Researcher: How does a nanobody grip a site made mostly of loops and crowded with acidic side chains, where charged groups are costly to take out of water? That is the problem posed by this target, a bacterial cupin, possibly just one domain of the protein.

The target sequence is: MTMPAVRWEDIPLEDVRPGVRRRGFGTNDVLLVMNLCEPGMDLRPHVHEFDQIAMIVKGRCNYFVGDERSEMGPGSILLIPAGEEHYIEPLGEETVENIDLFAPARQDLAHLTDWMREPSATN

The starting nanobody is: EVQLVESGGGLVQPGGSLTLSCAASGFTISGYVLAWYRQAPGKKRELVAGVFSEDRIKYMDSVKGRFTISRDNAKNSVYLQMNSLRAEDTAVYYCAAFKSGDDGDLYWGQGTLVTVSS

In silico complex, binder last:
């Protein structure tokens, strides 16, 4: 399947909760989720059965995984093993742009790639 | 009422074995990830072992080859067989059940104490 290059900002956003929005790009096997995390967002530790790789594109944050804290900024990358409780805490006043990678693709987030099957990407 | 109830903890000598059991009530464990966590005094809770959907099993490195997690959907239970116990295995052990997603269900038991001491 071949499509033109796209920009993250052109991909539809969905609201997740106050201060958190996201958009997705991927295949049947791999999902990338771009999260926009606002300063002051509610900090919600959570756990899931998927390995997750977090990458910071913009802003600074603390990322908590189990009992470890990592301070991250643009270019930072972090492995979050399945079953580890984790959460992100934005630092400063800037929106944090965090890409999460999942392999295999998360079925519960499959809707985030529905836009890729629409004709607008080629017209 | 949803409950996870752990049992089988106790005092054991180094090199000994224990079997922890976790019985679920108020929900059916099929379709859930089942996991054992532990928390030693003054430490954060850590994942020990997990039985993920479709029989994918994960262990923390320090327990691989010594601990075995298993599930029995017919008895609505999950187990942790702990062999070759060491002092560093001393902790309160918690059973957990969860589904995927940021808003998925997450259930915890109240814990069972395991003490490994000579």
């Amino acid at each position: 399947m071949t499509m033109p290059a796209v920009r993250w900002e052109d991909i539809p956003l969905e609201d997740v909760r106050p201060g958190v929005r996201r958009r997705g790009f991927g295949t049947n096997d791999v999902l990338l989720v771009m999260n926009l995390c606002e300063p002051g967002m509610d900090l919600r530790p959570h756990v899931h059965e998927f390995d997750q790789i977090a990458m910071i594109v913009k802003g600074r944050c603390n990322y908590f995984v189990g009992d470890e804290r990592s301070e991250m900024g643009p270019g930072s990358i972090l492995l979050i093993p399945a079953g580890e409780e984790h959460y992100i805490e934005p630092l400063g006043e800037e929106t944090v742009e965090n890409i999460d990678l999942f392999a295999p693709a998360r079925q519960d987030l499959a809707h985030l790639t529905d836009w890729m099957r629409e004709p607008s990407a080629t017209n | 009422e949803v409950q996870l109830v752990e049992s089988g903890g106790g005092l054991v000598q180094p090199g000994g074995s224990l079997t922890l059991s976790c019985a679920a009530s108020g929900f059916t464990i099929s379709g859930y990830v089942l996991a054992w966590y532990r928390q030693a005094p003054g430490k954060k809770r850590e994942l020990v072992a997990g039985v993920f959907s479709e029989d994918r099993i994960k262990y923390m490195d320090s327990v691989k080859g010594r601990f075995t997690i298993s599930r029995d959907n017919a008895k609505n239970s999950v187990y942790l067989q702990m062999n070759s116990l060491r002092a560093e295995d001393t902790a309160v052990y918690y059973c957990a059940a969860f589904k995927s997603g940021d808003d998925g269900d997450l259930y915890w038991g109240q814990g069972t104490l395991v003490t490994v001491s000579s």

Modeller: The structures and outcomes here all come from computation, so they are plausible predictions that no measurement has confirmed. Residues are numbered sequentially along each chain, without an antibody numbering scheme. Each step is compared with the parent sequence, meaning the best design so far.

Researcher: What does serine in place of Arg56, in the binder's CDR2, do?

Modeller: It gives a poorer predicted binder. Arginine hydrogen-bonds to the backbone of target Glu49, and with serine the complex has no reliable predicted arrangement. Serine is probably too short to span that gap. Arg56 stays.

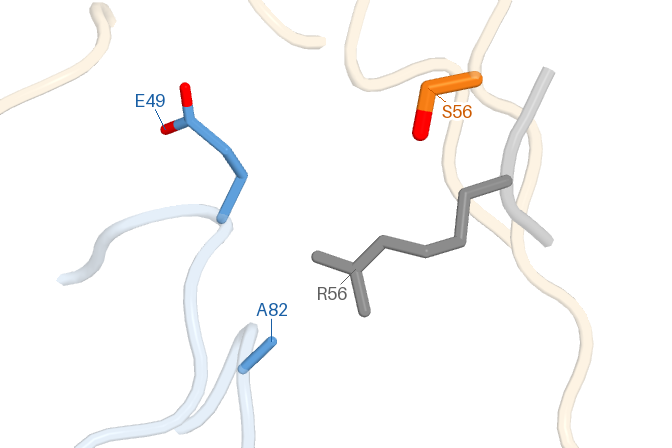
Serine (orange) in place of Arg56 (gray), with target Glu49 and Ala82 (blue). In every panel, a dashed line is a polar contact in that particular model; only those that persist from model to model count as bonds in the text.

Researcher: And tryptophan in place of Phe98, in CDR3?

Modeller: The modelled interface improves. Phenylalanine lies against target Val47, His48 and Glu49. Tryptophan keeps that packing and adds a hydrogen bond to Glu49. Its ring NH offers a donor that phenylalanine lacks, which probably suits a surface where a carboxylate sits beside nonpolar atoms. Trp98 joins the parent sequence.

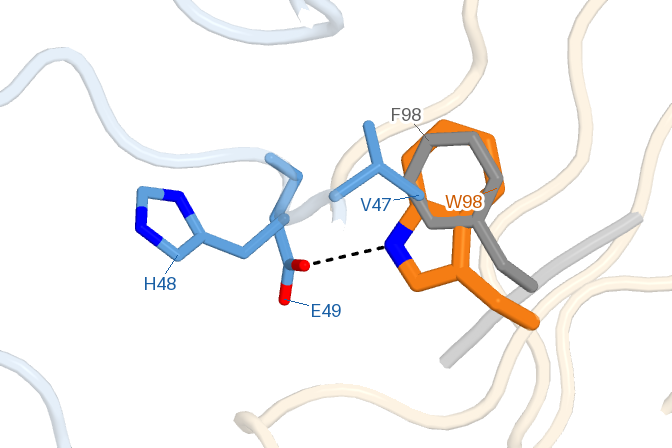
Tryptophan in place of Phe98, with target Val47, His48 and Glu49.

Researcher: What about tyrosine in place of Gly101, in the same loop?

Modeller: That is a far poorer predicted binder. Glycine only grazes the target, along Val47 to Phe50 and at Arg106 and Asp108, and the tyrosine variant cannot be placed with confidence. There may be no room for a ring, or the loop may need glycine's backbone freedom. The mutation is dropped.

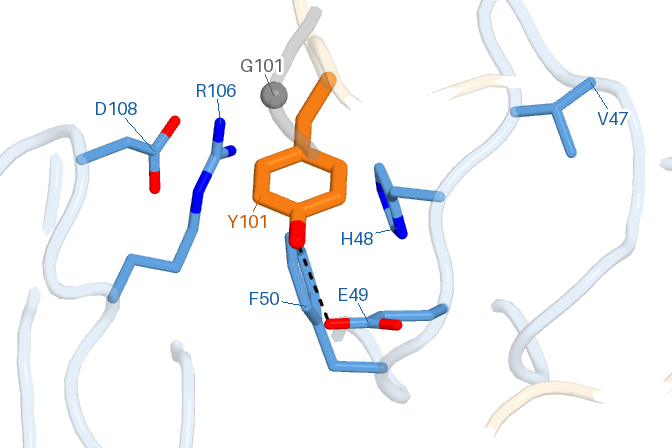
Tyrosine in place of Gly101, with target Val47 to Phe50, Arg106 and Asp108.

Researcher: Back in CDR2, how does lysine in place of Phe52 fare?

Modeller: The modelled interface deteriorates sharply. Phenylalanine rests against target Glu49 and Ala82, whereas lysine forms a salt bridge with Glu49. Elsewhere, binder Trp98 gains a hydrogen bond to the backbone of target Val47, and binder Leu106 gains packing against target Glu85. But Glu49 loses its packing with binder Val33 and Trp98, and its backbone bond to Arg56. The charge pair apparently cannot repay that disruption, so Phe52 remains.

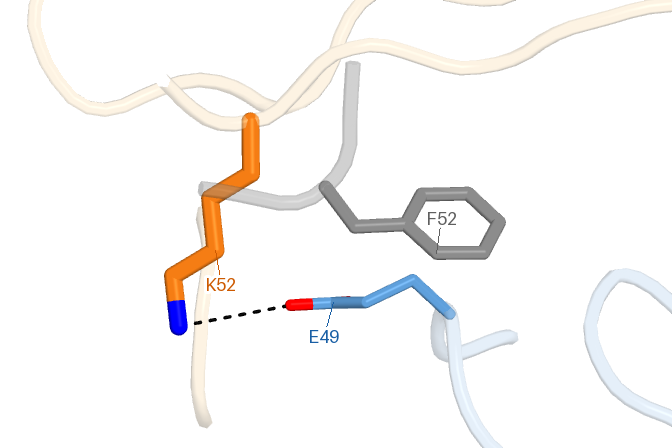
Lysine in place of Phe52, with target Glu49 and the old binder superimposed on the new pose.

Researcher: What does serine in place of Arg56 do now that the parent sequence carries Trp98?

Modeller: Here it makes a much poorer predicted binder. The hydrogen bond to the backbone of target Glu49 disappears, and serine finds no lasting contact. Binder Asp102 also stops packing against target His46. Arginine's reach seems to matter in both backgrounds, and it is retained.

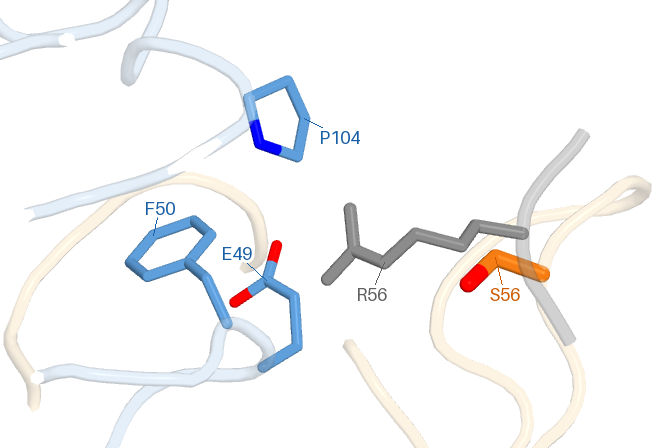
Serine in place of Arg56, with target Glu49, Phe50 and Pro104.

Researcher: Suppose CDR3 has tryptophan in place of Asp102.

Modeller: Then the modelled interface deteriorates badly. Aspartate makes salt bridges with target Arg22 and Arg106 and sits against His46. With tryptophan, no trustworthy binding geometry emerges, so I can only infer that a large, rigid ring fits this polar spot poorly. The parent sequence is unchanged.

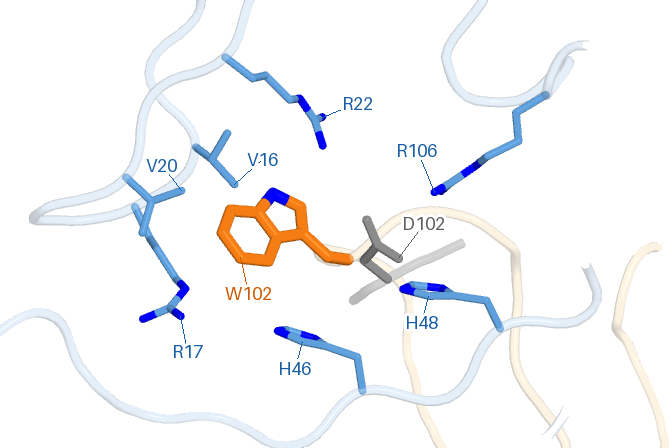
Tryptophan in place of Asp102, with target residues including Arg22, His46, His48 and Arg106.

Researcher: And next door, asparagine in place of Asp103?

Modeller: The modelled interface holds about level. In the parent sequence, aspartate merely brushes target Arg44. The neutral amide packs against target His46 and Val47 and hydrogen-bonds to the Val47 backbone, while binder Asp102 loses its packing with His46. The gains and the loss may cancel, and Asp103 is kept.

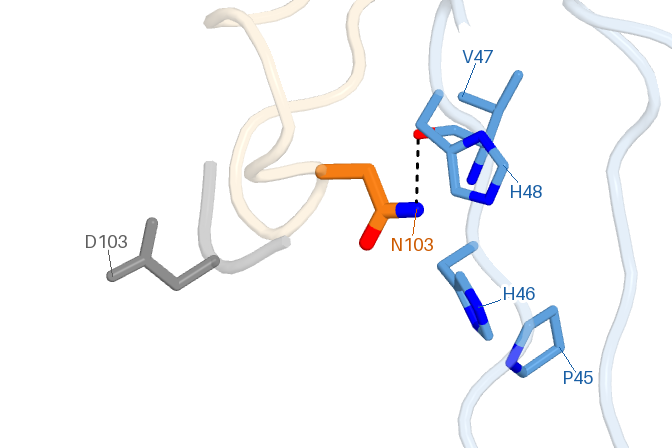
Asparagine in place of Asp103, with target Pro45 to His48 and the old binder superimposed on the new pose.

Researcher: What happens with lysine in place of Asp102?

Modeller: The result is a better predicted binder. Lysine gives up aspartate's contacts with target Arg22, Arg106 and His46 and lies against target Asp108. Binder Lys44 gains packing with target Glu68, as does binder Trp98 with target Gly83. Target Glu49 trades a hydrogen bond from binder Ser100 for one from the Gly101 backbone. Removing a negative charge near an acidic surface may help, as may these wider adjustments. Lys102 is carried forward.

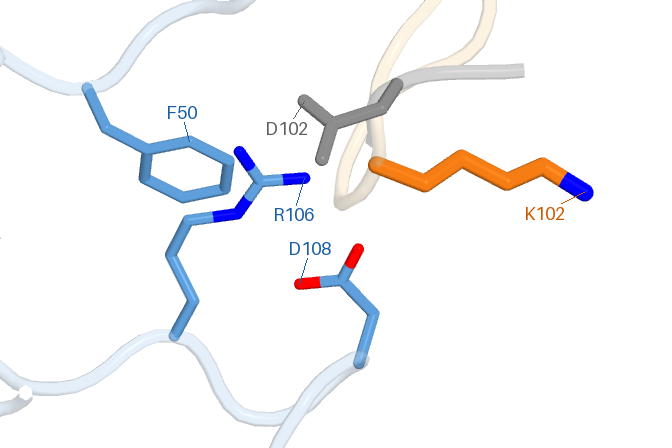
Lysine in place of Asp102, with target Phe50, Arg106 and Asp108 and the old binder superimposed on the new pose.

Researcher: How about histidine in place of Phe52, in CDR2?

Modeller: The modelled interface deteriorates. Histidine still packs against target Glu49 and adds a hydrogen bond to it, but the contact with target Ala82 goes, along with the bond from binder Arg56 to the Glu49 backbone. Lysine here loses these too, suggesting that the nonpolar ring helps hold the neighbourhood in shape. Phenylalanine stays.

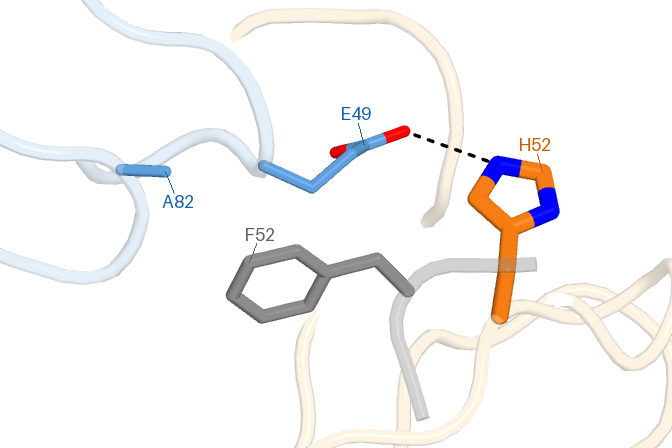
Histidine in place of Phe52, with target Glu49 and Ala82.

Researcher: What comes of tyrosine in place of Asp105, in CDR3?

Modeller: This step yields a better predicted binder. Aspartate only skims target Pro45 and Val47, and tyrosine has no persistent target contact, so the contacts do not explain the gain. Shedding negative charge or altering the loop's preferred shape are possibilities. Tyr105 enters the parent sequence.

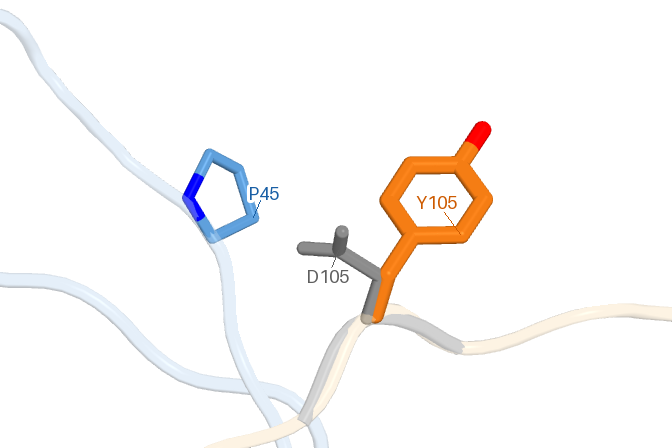
Tyrosine in place of Asp105, with target Pro45.

Researcher: Over in CDR1, what about histidine in place of Val33?

Modeller: The modelled interface deteriorates greatly. Valine sits against target Glu49, and the histidine variant has no dependable placement on the target. A larger, more polar ring may crowd the binder residues around that glutamate. Val33 is retained.

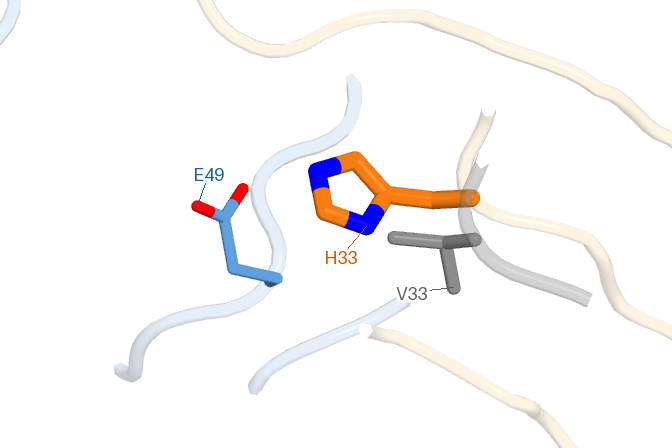
Histidine in place of Val33, with target Glu49.

Researcher: And lysine in place of Gly101, in CDR3?

Modeller: It is a far poorer predicted binder. Glycine's backbone now hydrogen-bonds to target Glu49, and with lysine the binding arrangement becomes uncertain. Since an aromatic and a flexible, charged side chain both fare badly, tight space or backbone shape is the likely constraint. Glycine remains.

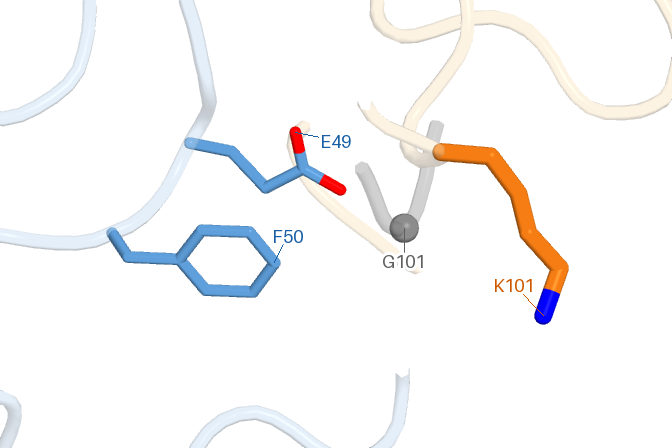
Lysine in place of Gly101, with target Glu49 and Phe50 and the variant superimposed on the earlier design's pose.

Researcher: What does methionine in place of Lys102 do?

Modeller: Predicted binding is about the same. Lysine's packing against target Asp108 gives way to glancing contacts there, at Arg106 and along Val47 to Phe50. Binder Lys44 also loses its packing with target Asp67. Because a neutral chain does about as well, lysine's earlier benefit probably owes more to replacing aspartate with something flexible than to its positive charge. The parent sequence keeps Lys102.

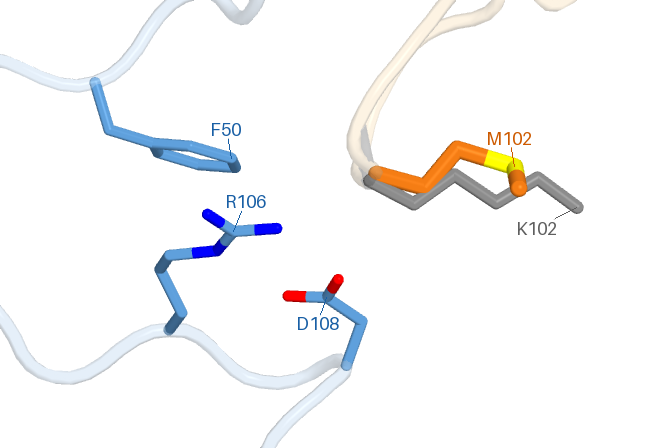
Methionine in place of Lys102, with target Phe50, Arg106 and Asp108.

Researcher: How does isoleucine in place of Trp98 turn out?

Modeller: The modelled interface deteriorates severely. Tryptophan covers target Val47, His48, Glu49 and Gly83 and hydrogen-bonds to Glu49, while the isoleucine variant finds no convincing fit. Phenylalanine also packs here, so the position seems to call for a broad aromatic face, which a branched aliphatic chain cannot supply. Trp98 stays.

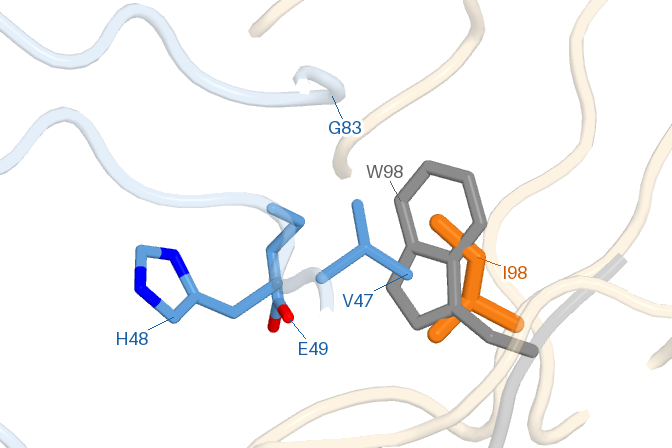
Isoleucine in place of Trp98, with target Val47, His48, Glu49 and Gly83.

Researcher: And tryptophan in place of Leu106, further along CDR3?

Modeller: A much poorer predicted binder results. Leucine nestles against target Val47 and Glu85, and with tryptophan the nanobody's position on the target is unresolved. The ring may simply be too large for the space. This mutation is not kept.

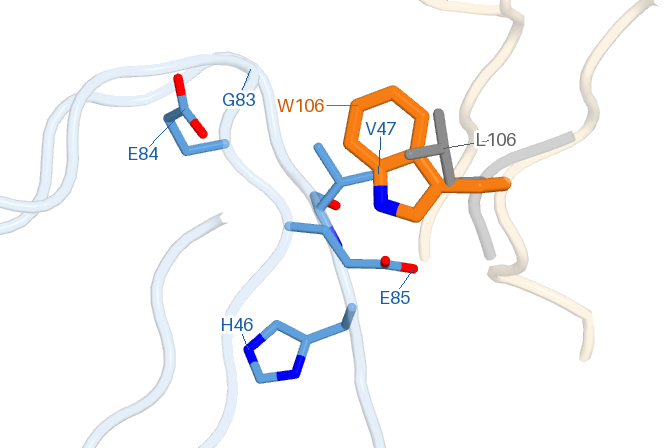
Tryptophan in place of Leu106, with target His46, Val47 and Gly83 to Glu85 and the variant superimposed on the earlier design's pose.

Researcher: What about lysine in place of Ser100, also in CDR3?

Modeller: The modelled interface is essentially no better or worse. In this parent sequence serine makes only faint contact with target Glu49, and so does lysine. A positive charge near the glutamate appears to add little when it forms no salt bridge. Ser100 is left as it is.

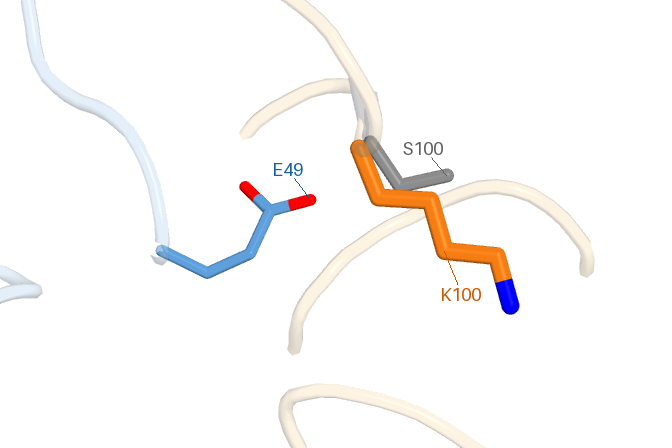
Lysine in place of Ser100, with target Glu49.

Researcher: Which design comes out best overall?

Modeller: The one with tryptophan in place of Phe98, lysine in place of Asp102 and tyrosine in place of Asp105. It is a far better predicted binder than the starting nanobody, and its interface is modelled with confidence.

Its sequence is: EVQLVESGGGLVQPGGSLTLSCAASGFTISGYVLAWYRQAPGKKRELVAGVFSEDRIKYMDSVKGRFTISRDNAKNSVYLQMNSLRAEDTAVYYCAAWKSGKDGYLYWGQGTLVTVSS

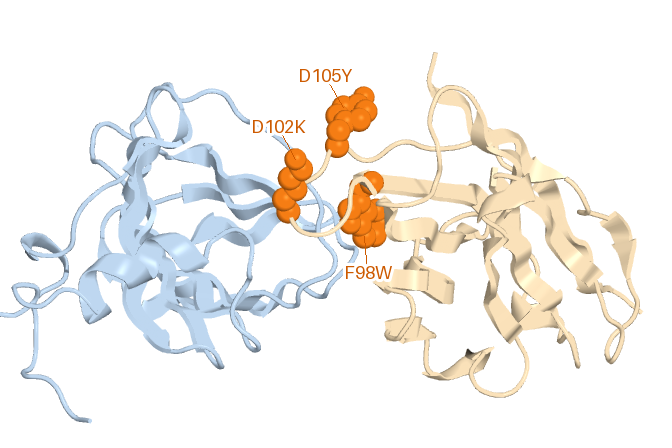
The whole final complex, with the target in pale blue, the binder in pale orange and the side chains that differ from the start as orange spheres.

Researcher: So what does this target want from a binder?

Modeller: The predictions favor a close fit around target Glu49. On the binder, that means a small nonpolar valine at 33, phenylalanine at 52, a long arginine at 56 to reach the target backbone, tryptophan at 98 for its broad face and hydrogen bond, and glycine at 101 to bring the binder's backbone close. Leucine at 106 suits the neighbouring surface of target Val47 and Glu85.

Other contacts extend the modelled interface. In the framework, binder Tyr37 hydrogen-bonds to the backbone of target Gly83, and binder Lys44 forms a salt bridge with target Glu68. In CDR3, Gly104 bonds backbone to backbone with target Val47. No mutation probes those positions. Binder Asp103 ends up against target His46 and paired with Arg106, though asparagine does about as well in an earlier parent sequence.

The predictions also favor a flexible, non-acidic chain such as lysine or methionine at binder position 102, and tyrosine over aspartate at 105. They argue against bulky rings at 33, 101, 102 and 106, against serine at 56, and against losing the aromatic ring at 98. Nor do they reward positive or polar groups merely because the site is acidic: lysine at 100 adds little, while lysine at 52 or 101, or histidine at 52, gives a poorer predicted binder.